Side-chain replacements in a nanobody against a Desulfobacter sulfur relay protein

The target is a TusE/DsrC/DsvC family sulfur relay protein from Desulfobacter.

Target sequence: MATLEFNGKTFEIDEDGFLLDYNMYNEEWVKYVQTQEGIDEMTDEHWKLVEVLQDYYEKNGIAPMVRVLSKLTKFKLKHIYELFPSGPGKGACKMAGLPKPTGCV

Starting nanobody, numbered sequentially along the chain: QVQLQESGGGLVQSGGSLRLSCAASRNILSFSTMGWYRQAPGNQRELVASIKRSGAIIYVDSVKGRFTISRDIAENTVYLQMNSLNPEDTAVYYCKGMEILRDELYEYWGKGTQVTVSS

In silico complex, binder last:
């Protein structure tokens, strides 16, 4: 368990940098992960990934498997890596405020 | 069939205010997220503000402090109060709702409402 400060906001994170409390997700968390991923501008496709991950997590209590995420978004895995260089797990799921995924790589 | 209808756009002078409304054809809490997007000519569509079912709100930097997203659940309507408008806010503003139903993603977009800010 660790503490992260970014732009005057404090976040509690696990040892891999994932948010411990999903309800702490906010715009500053997005900016923090955006900085870590090297994403200059969030696009509609970035937001689509984040929102799909959040909706799925809110309904199911876990992140979707990559195959499910790809089916829902119609994004191939390569495209997900183009949007989030750290991939669907360490990139997109982290930005979405999800805990460290077991299914989303 | 879900329908989202924007209203409240128009022409306004710099420094002015507008209030956009997005009326949904069903209960807005059925969507995990609703939001406002905008697109200026020659640009990609961008998020302006969003509100989750839980009430959590995101604003992009360019509008923070000037725009306020809100909702009236009883009227199935999401609002965007836009204050201190400047010419860079000129765009078509779109309402978006999103849900996953039976393992299928459904994205709903309104037709958009034009906001024009003159200097």
């Amino acid at each position: 368990m660790a503490t992260l400060e970014f732009n005057g906001k404090t976040f509690e994170i696990d040892e891999d940098g994932f948010l411990l409390d999903y309800n702490m997700y906010n715009e500053e968390w997005v900016k923090y992960v955006q900085t870590q991923e090297g994403i200059d501008e969030m696009t509609d496709e970035h937001w689509k990934l984040v929102e799909v991950l959040q909706d799925y997590y809110e309904k199911n209590g876990i992140a979707p498997m990559v195959r499910v995420l790809s089916k829902l978004t119609k994004f191939k895995l390569k495209h997900i890596y183009e949007l989030f260089p750290s991939g669907p797990g360490k990139g997109a799921c982290k930005m979405a405020g999800l805990p460290k995924p077991t299914g989303c790589v | 069939q879900v329908q989202l209808q924007e209203s409240g756009g128009g022409l306004v002078q710099s420094g002015g205010s507008l209030r956009l409304s997005c009326a949904a054809s069903r209960n807005i809490l059925s969507f995990s997220t609703m939001g406002w997007y905008r697109q200026a000519p020659g640009n990609q569509r961008e998020l302006v503000a969003s509100i989750k079912r839980s009430g959590a709100i995101i604003y992009v930097d360019s509008v923070k402090g000037r725009f306020t997203i809100s909702r009236d659940i009883a009227e199935n309507t999401v609002y965007l109060q836009m204050n201190s408008l400047n010419p860079e806010d000129t765009a078509v503003y779109y309402c978006k709702g999103m849900e996953i139903l039976r393992d299928e993603l459904y994205e709903y977009w309104g037709k958009g409402t034009q906001v024009t800010v003159s200097s």

All structures and outcomes here are computed rather than measured, with each effect judged by comparing predicted interfaces.

The first mutant puts asparagine in place of the nanobody's Ser32 and glycine in place of Ile100. Ser32, in CDR1, hydrogen-bonds to target Asp55, while Ile100, in CDR3, rests against target Asp55, Tyr56 and Leu72. The pair is predicted to diminish binding sharply, and the starting design remains the running best. No reliable pose emerges. Glycine removes a hydrophobic side chain and loosens the loop, a plausible cost, though either replacement could be responsible.

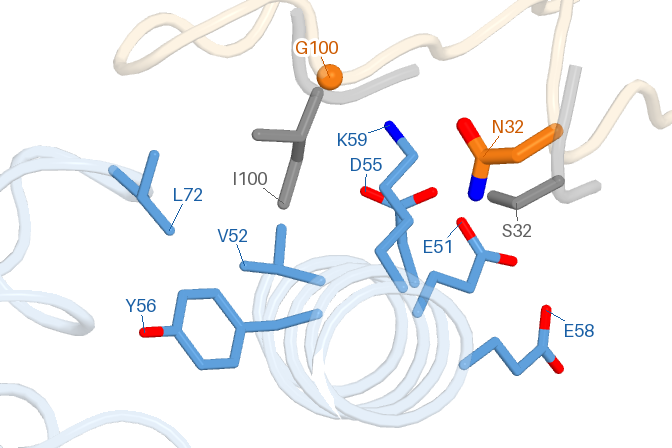
Glycine in place of Ile100 and asparagine in place of Ser32 near target Asp55, Tyr56 and Leu72, with old side chains gray, new ones orange and target residues blue. The close-ups each come from a single predicted structure, whose polar contacts are dashed; the text follows the consensus of the predictions, so the two can differ.

Next comes arginine in place of Ala56, a CDR2 residue with no steady target contact. This mutant scores below the running best and is dropped. Its pose is uncertain, so contacts offer no explanation, but a long, charged side chain may be hard to accommodate here.

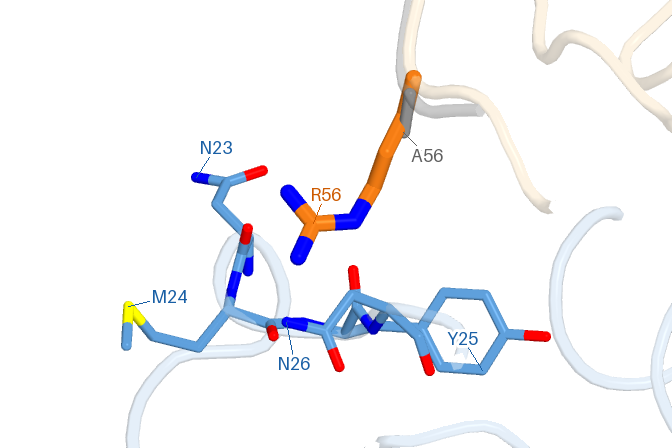
Arginine in place of Ala56, laid onto the earlier pose beside target Asn23 and Tyr25.

Also in CDR2, arginine in place of Lys52 is paired with phenylalanine in place of Ile58. Lys52 hydrogen-bonds to target Gln54 and forms a salt bridge with Glu58; Ile58 lies against target Tyr25, Asn26 and Glu27. Predicted binding is essentially unchanged, and neither replacement is kept. Arginine retains the salt bridge but loses Gln54, while the larger phenylalanine also reaches target Val30 and Trp47. A loss and a gain may be cancelling.

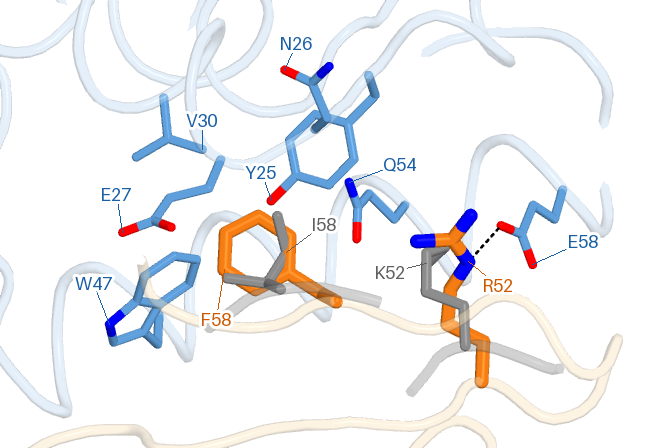
Arginine in place of Lys52 and phenylalanine in place of Ile58, with target Tyr25, Trp47, Gln54 and Glu58.

The next mutant has methionine in place of Leu105, a CDR3 residue that nestles against target Val52 and Leu72. The replacement is predicted to diminish binding and is set aside. The complex cannot be placed with confidence. Methionine is hydrophobic too, so the difficulty may lie in its longer, more flexible shape.

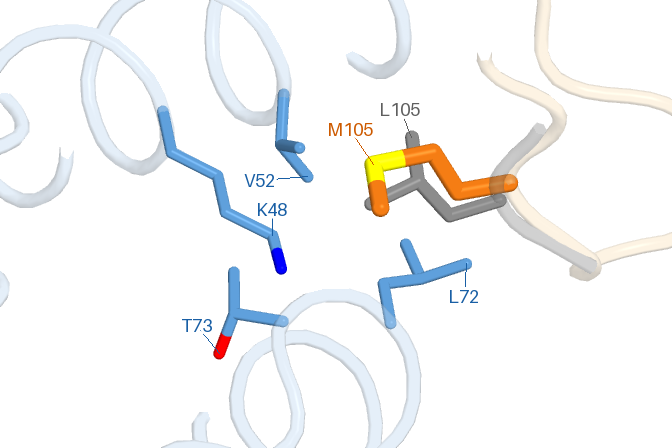
Methionine in place of Leu105, near target Val52 and Leu72.

Glutamine in place of Leu105 alters the same contact with target Val52 and Leu72. It scores far below the running best, again without a dependable pose, and leucine stays. A polar amide beside these hydrophobic residues would probably shed water without finding hydrogen-bond partners.

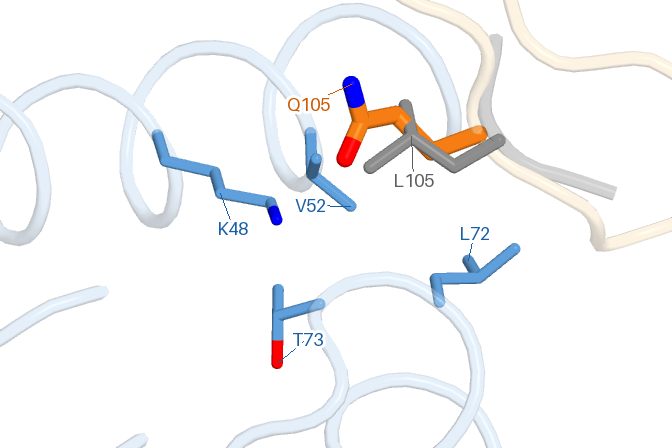
Glutamine in place of Leu105, with target Lys48, Val52 and Leu72.

In CDR1, valine in place of Thr33 changes a residue that only grazes target Glu51. This is predicted to boost binding, and the mutant becomes the running best. Val33 now sits against Glu51. Elsewhere, the nanobody's Lys52 gains a hydrogen bond to target Tyr22, Ile100 reaches target Val52, and Leu105 reaches target Lys48. Valine keeps threonine's branched shape but trades the hydroxyl for a methyl, which likely suits the hydrocarbon part of the glutamate side chain.

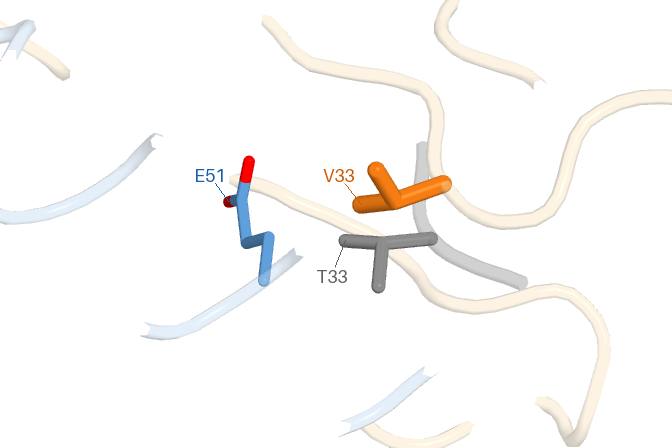
Valine in place of Thr33, beside target Glu51.

With Val33 carried forward, aspartate in place of Glu107 shortens a CDR3 side chain that forms a salt bridge with target Lys48. The mutant scores about level with the running best and is not adopted. Asp107 hardly reaches Lys48, while the nanobody's Ser32 gains a hydrogen bond to target Asp55 and its Asp61 meets target Lys31. These gains may offset the lost bridge.

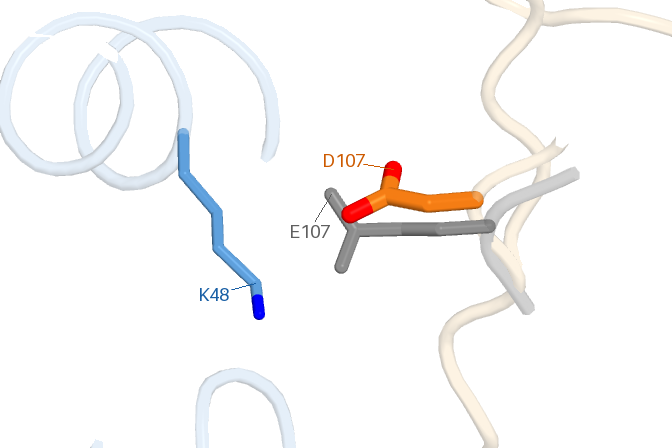
Aspartate in place of Glu107, near target Lys48.

Arginine in place of Lys52 now comes with isoleucine in place of Leu105. Lys52 engages target Tyr22, Gln54 and Glu58, and Leu105 touches target Lys48, Val52 and Leu72. Predicted binding falls steeply, so both are discarded. There is no trustworthy pose to inspect. Arginine could disturb the polar network, or isoleucine's branch next to the backbone could strain CDR3; this mutant cannot separate the two.

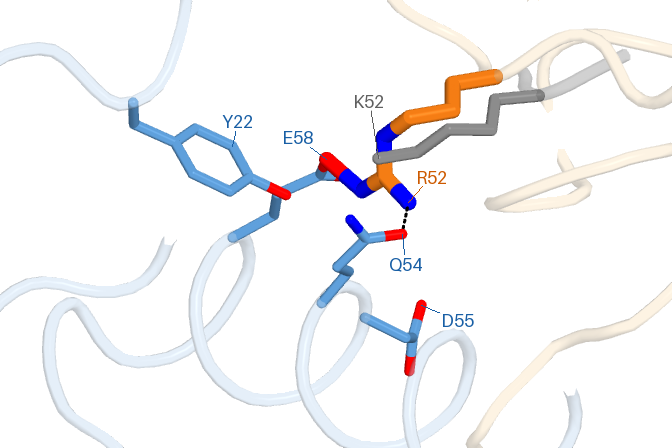
Arginine in place of Lys52, with target Tyr22, Gln54 and Glu58.

Another mutant combines alanine in place of Leu105 with asparagine in place of Tyr106. Leu105 lies against target Lys48, Val52 and Leu72, whereas Tyr106 has no lasting contact. The pair scores above the running best and takes over from it. Ala105 makes a backbone-to-backbone hydrogen bond with target Leu72, and Asn106 still has no steady partner. The nanobody's Trp109 gains contact with target Asp44, though Ile100 loses target Leu72 and Lys64 loses its salt bridge with target Glu28. A small side chain may let the backbone approach more closely, which would fit the poor showing of the other bulky residues at 105, but Asn106 may share the credit.

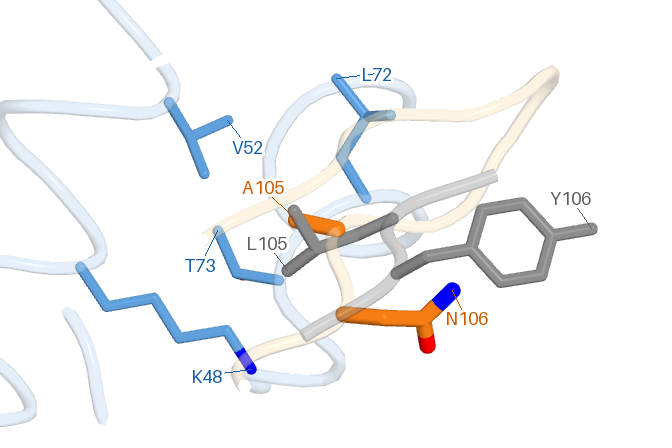
Alanine in place of Leu105 and asparagine in place of Tyr106, near target Lys48, Val52 and Leu72.

On this background, asparagine in place of Ile100 changes a side chain resting on target Val52 and Asp55. The mutant scores far below the running best and is dropped. No convincing pose is found. Asparagine is similar in size but polar, which suggests that this spot on the target helix calls for a hydrophobic side chain.

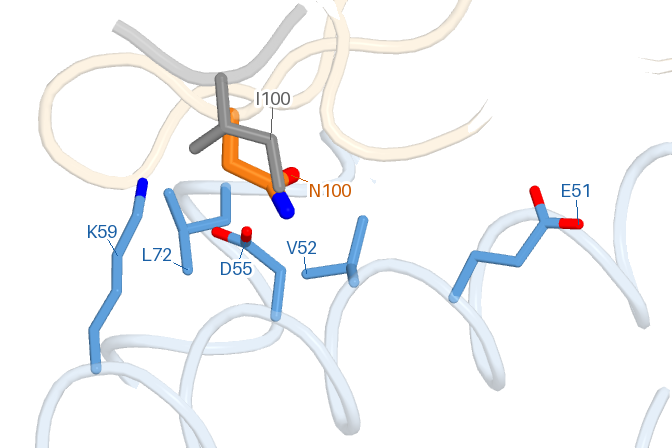
Asparagine in place of Ile100, laid onto the earlier pose near target Val52 and Asp55.

Threonine in place of Ile100 is then joined by threonine in place of Asp103. Ile100 covers target Val52 and Asp55, and Asp103, further along CDR3, forms a salt bridge with target Lys71. Together they are predicted to diminish binding greatly, and neither is retained. The pose is again unresolved. Threonine is branched like isoleucine but smaller and more polar, so the result fits a need for hydrophobic bulk at 100, although Thr103 may contribute.

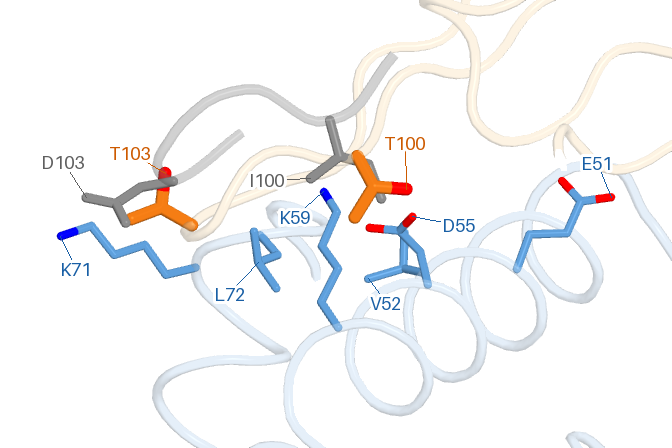
Threonine in place of both Ile100 and Asp103, laid onto the earlier pose with target Val52, Asp55 and Lys71.

The next pair is phenylalanine in place of Tyr59 and glutamine in place of Glu107. Tyr59, in CDR2, brushes target Glu27, and Glu107 lies against target Lys48. This mutant scores far below the running best, which stands. Both contacts persist, but the nanobody's Arg53 and Lys64 now sit near like charges, target Lys59 and Lys9. That repulsion, or the loss of negative charge beside Lys48, may matter, though the contacts do not clearly explain so large a drop.

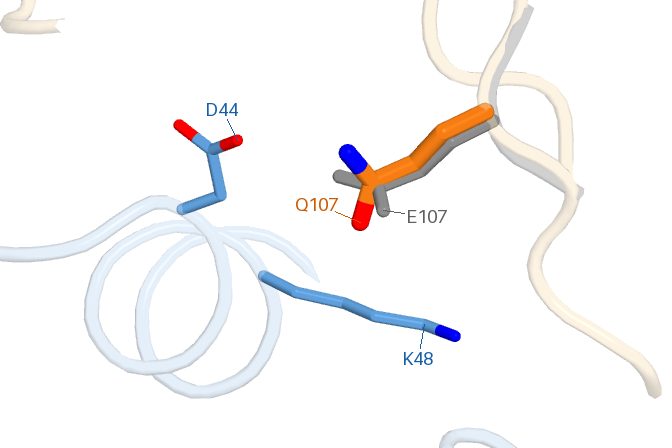
Glutamine in place of Glu107, with target Asp44 and Lys48.

Methionine in place of Asp103 changes the residue that pairs with target Lys71. Predicted binding holds about steady, and the running best is unchanged. Met103 only skims target Val68, Lys71 and Leu72. The like-charge approaches of Arg53 and Lys64 appear here too, so they alone are unlikely to explain the previous result. The salt bridge with Lys71 seems dispensable, perhaps because water competes for both charges.

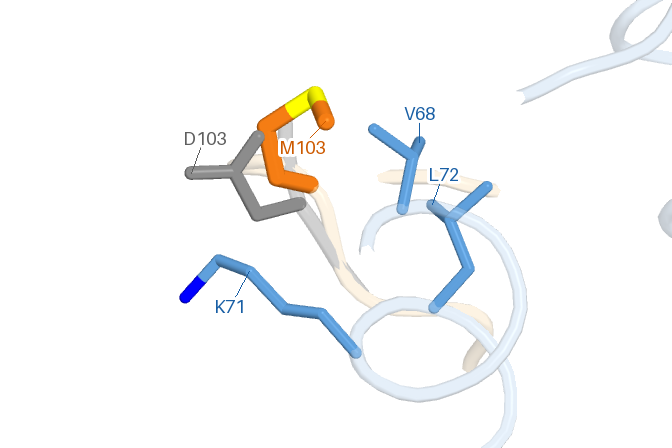
Methionine in place of Asp103, near target Val68, Lys71 and Leu72.

Arginine in place of Lys52 is next combined with leucine in place of Met98. Lys52 bonds to target Tyr22, Gln54 and Glu58, while Met98, in CDR3, lies across target Glu51 and Val52. The combination is predicted to diminish binding and is not kept. Leu98 touches the same residues as methionine, and Arg52 holds Gln54 and Glu58 but loses Tyr22. The missing hydrogen bond is one possible cause, and a poorer fit of the branched leucine is another.

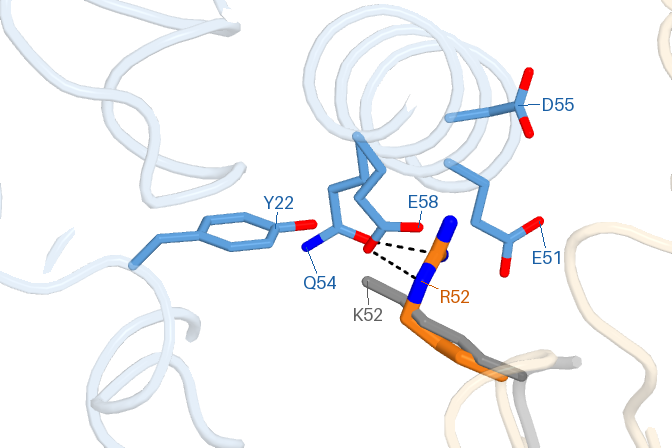
Arginine in place of Lys52, with target Tyr22, Gln54 and Glu58.

A further mutant carries glycine in place of Asp103 and aspartate in place of Glu107. Asp103 pairs with target Lys71, and Glu107 leans on target Lys48. Scoring above the running best, this mutant succeeds it. Gly103 makes only glancing contact with target Lys71 and Leu72, but Asp107 forms a salt bridge with Lys48, and the backbone of Ala105 hydrogen-bonds to that same lysine. The nanobody's Arg45 and Lys96 lose their salt bridges with target Asp44 and Glu51. Aspartate alone made no clear difference on an earlier background, so glycine's flexibility may help the loop position it, though neither replacement is isolated here.

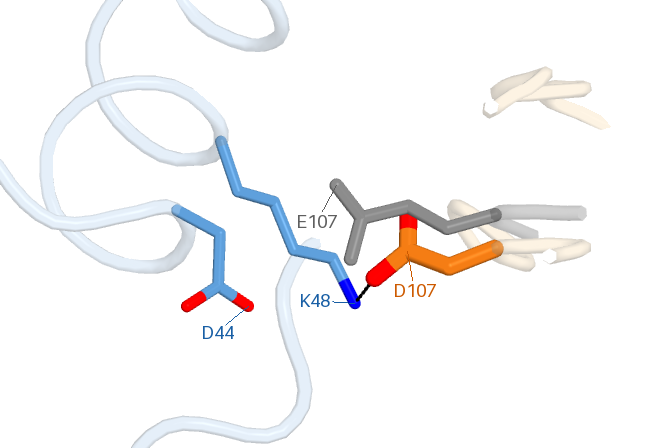
Aspartate in place of Glu107, beside target Asp44 and Lys48.

Arginine in place of Ala56 is tried on this new background, where the alanine still has no steady contact. The replacement is predicted to diminish binding strongly and is dropped. Yet Arg56 hydrogen-bonds to the backbone of target Asn23 and Tyr25, and the nanobody's Arg45 regains target Asp44. These contacts do not explain the outcome, and they show that extra hydrogen bonds need not mean a better prediction.

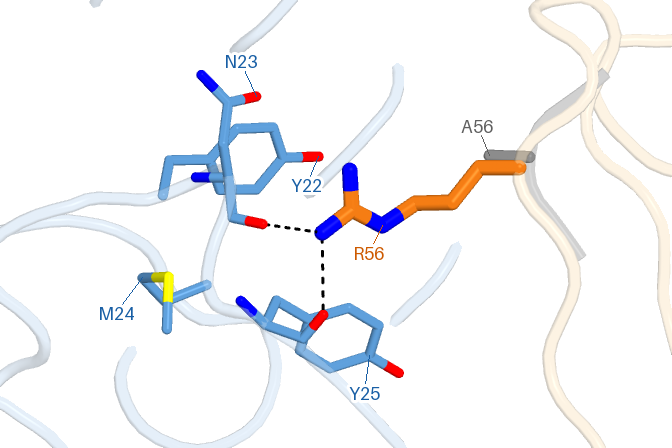
Arginine in place of Ala56, near target Asn23 and Tyr25.

The best design overall carries Val33, Gly103, Ala105, Asn106 and Asp107. It scores far above the starting nanobody and has a confidently predicted interface, in which Glu104, Ala105 and Asn106 also engage target Lys74.

Final sequence: QVQLQESGGGLVQSGGSLRLSCAASRNILSFSVMGWYRQAPGNQRELVASIKRSGAIIYVDSVKGRFTISRDIAENTVYLQMNSLNPEDTAVYYCKGMEILRGEANDYWGKGTQVTVSS

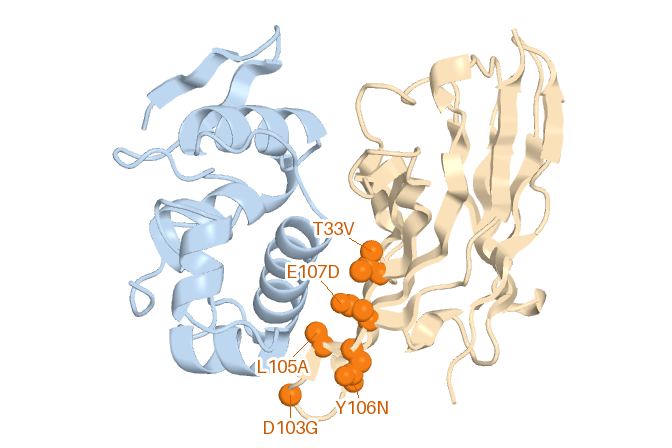
The final complex, with the target pale blue, the nanobody pale orange and the side chains that differ from the start as orange spheres.

Against this target, the predictions favor hydrophobic side chains along the helix bearing Glu51, Val52 and Asp55, supplied by the nanobody's Val33, Met98 and especially Ile100. They favor keeping lysine at 52, where it links target Tyr22, Gln54 and Glu58, since no mutant with arginine there comes out ahead. In CDR3, they favor a small residue at 105 whose backbone can bond to target Leu72, and an acidic residue at 107 facing target Lys48. These come with asparagine at 106 and glycine at 103, where a negative charge appears unnecessary. The predictions argue against polar residues or glycine at 100, methionine, glutamine and possibly isoleucine at 105, and arginine at 56.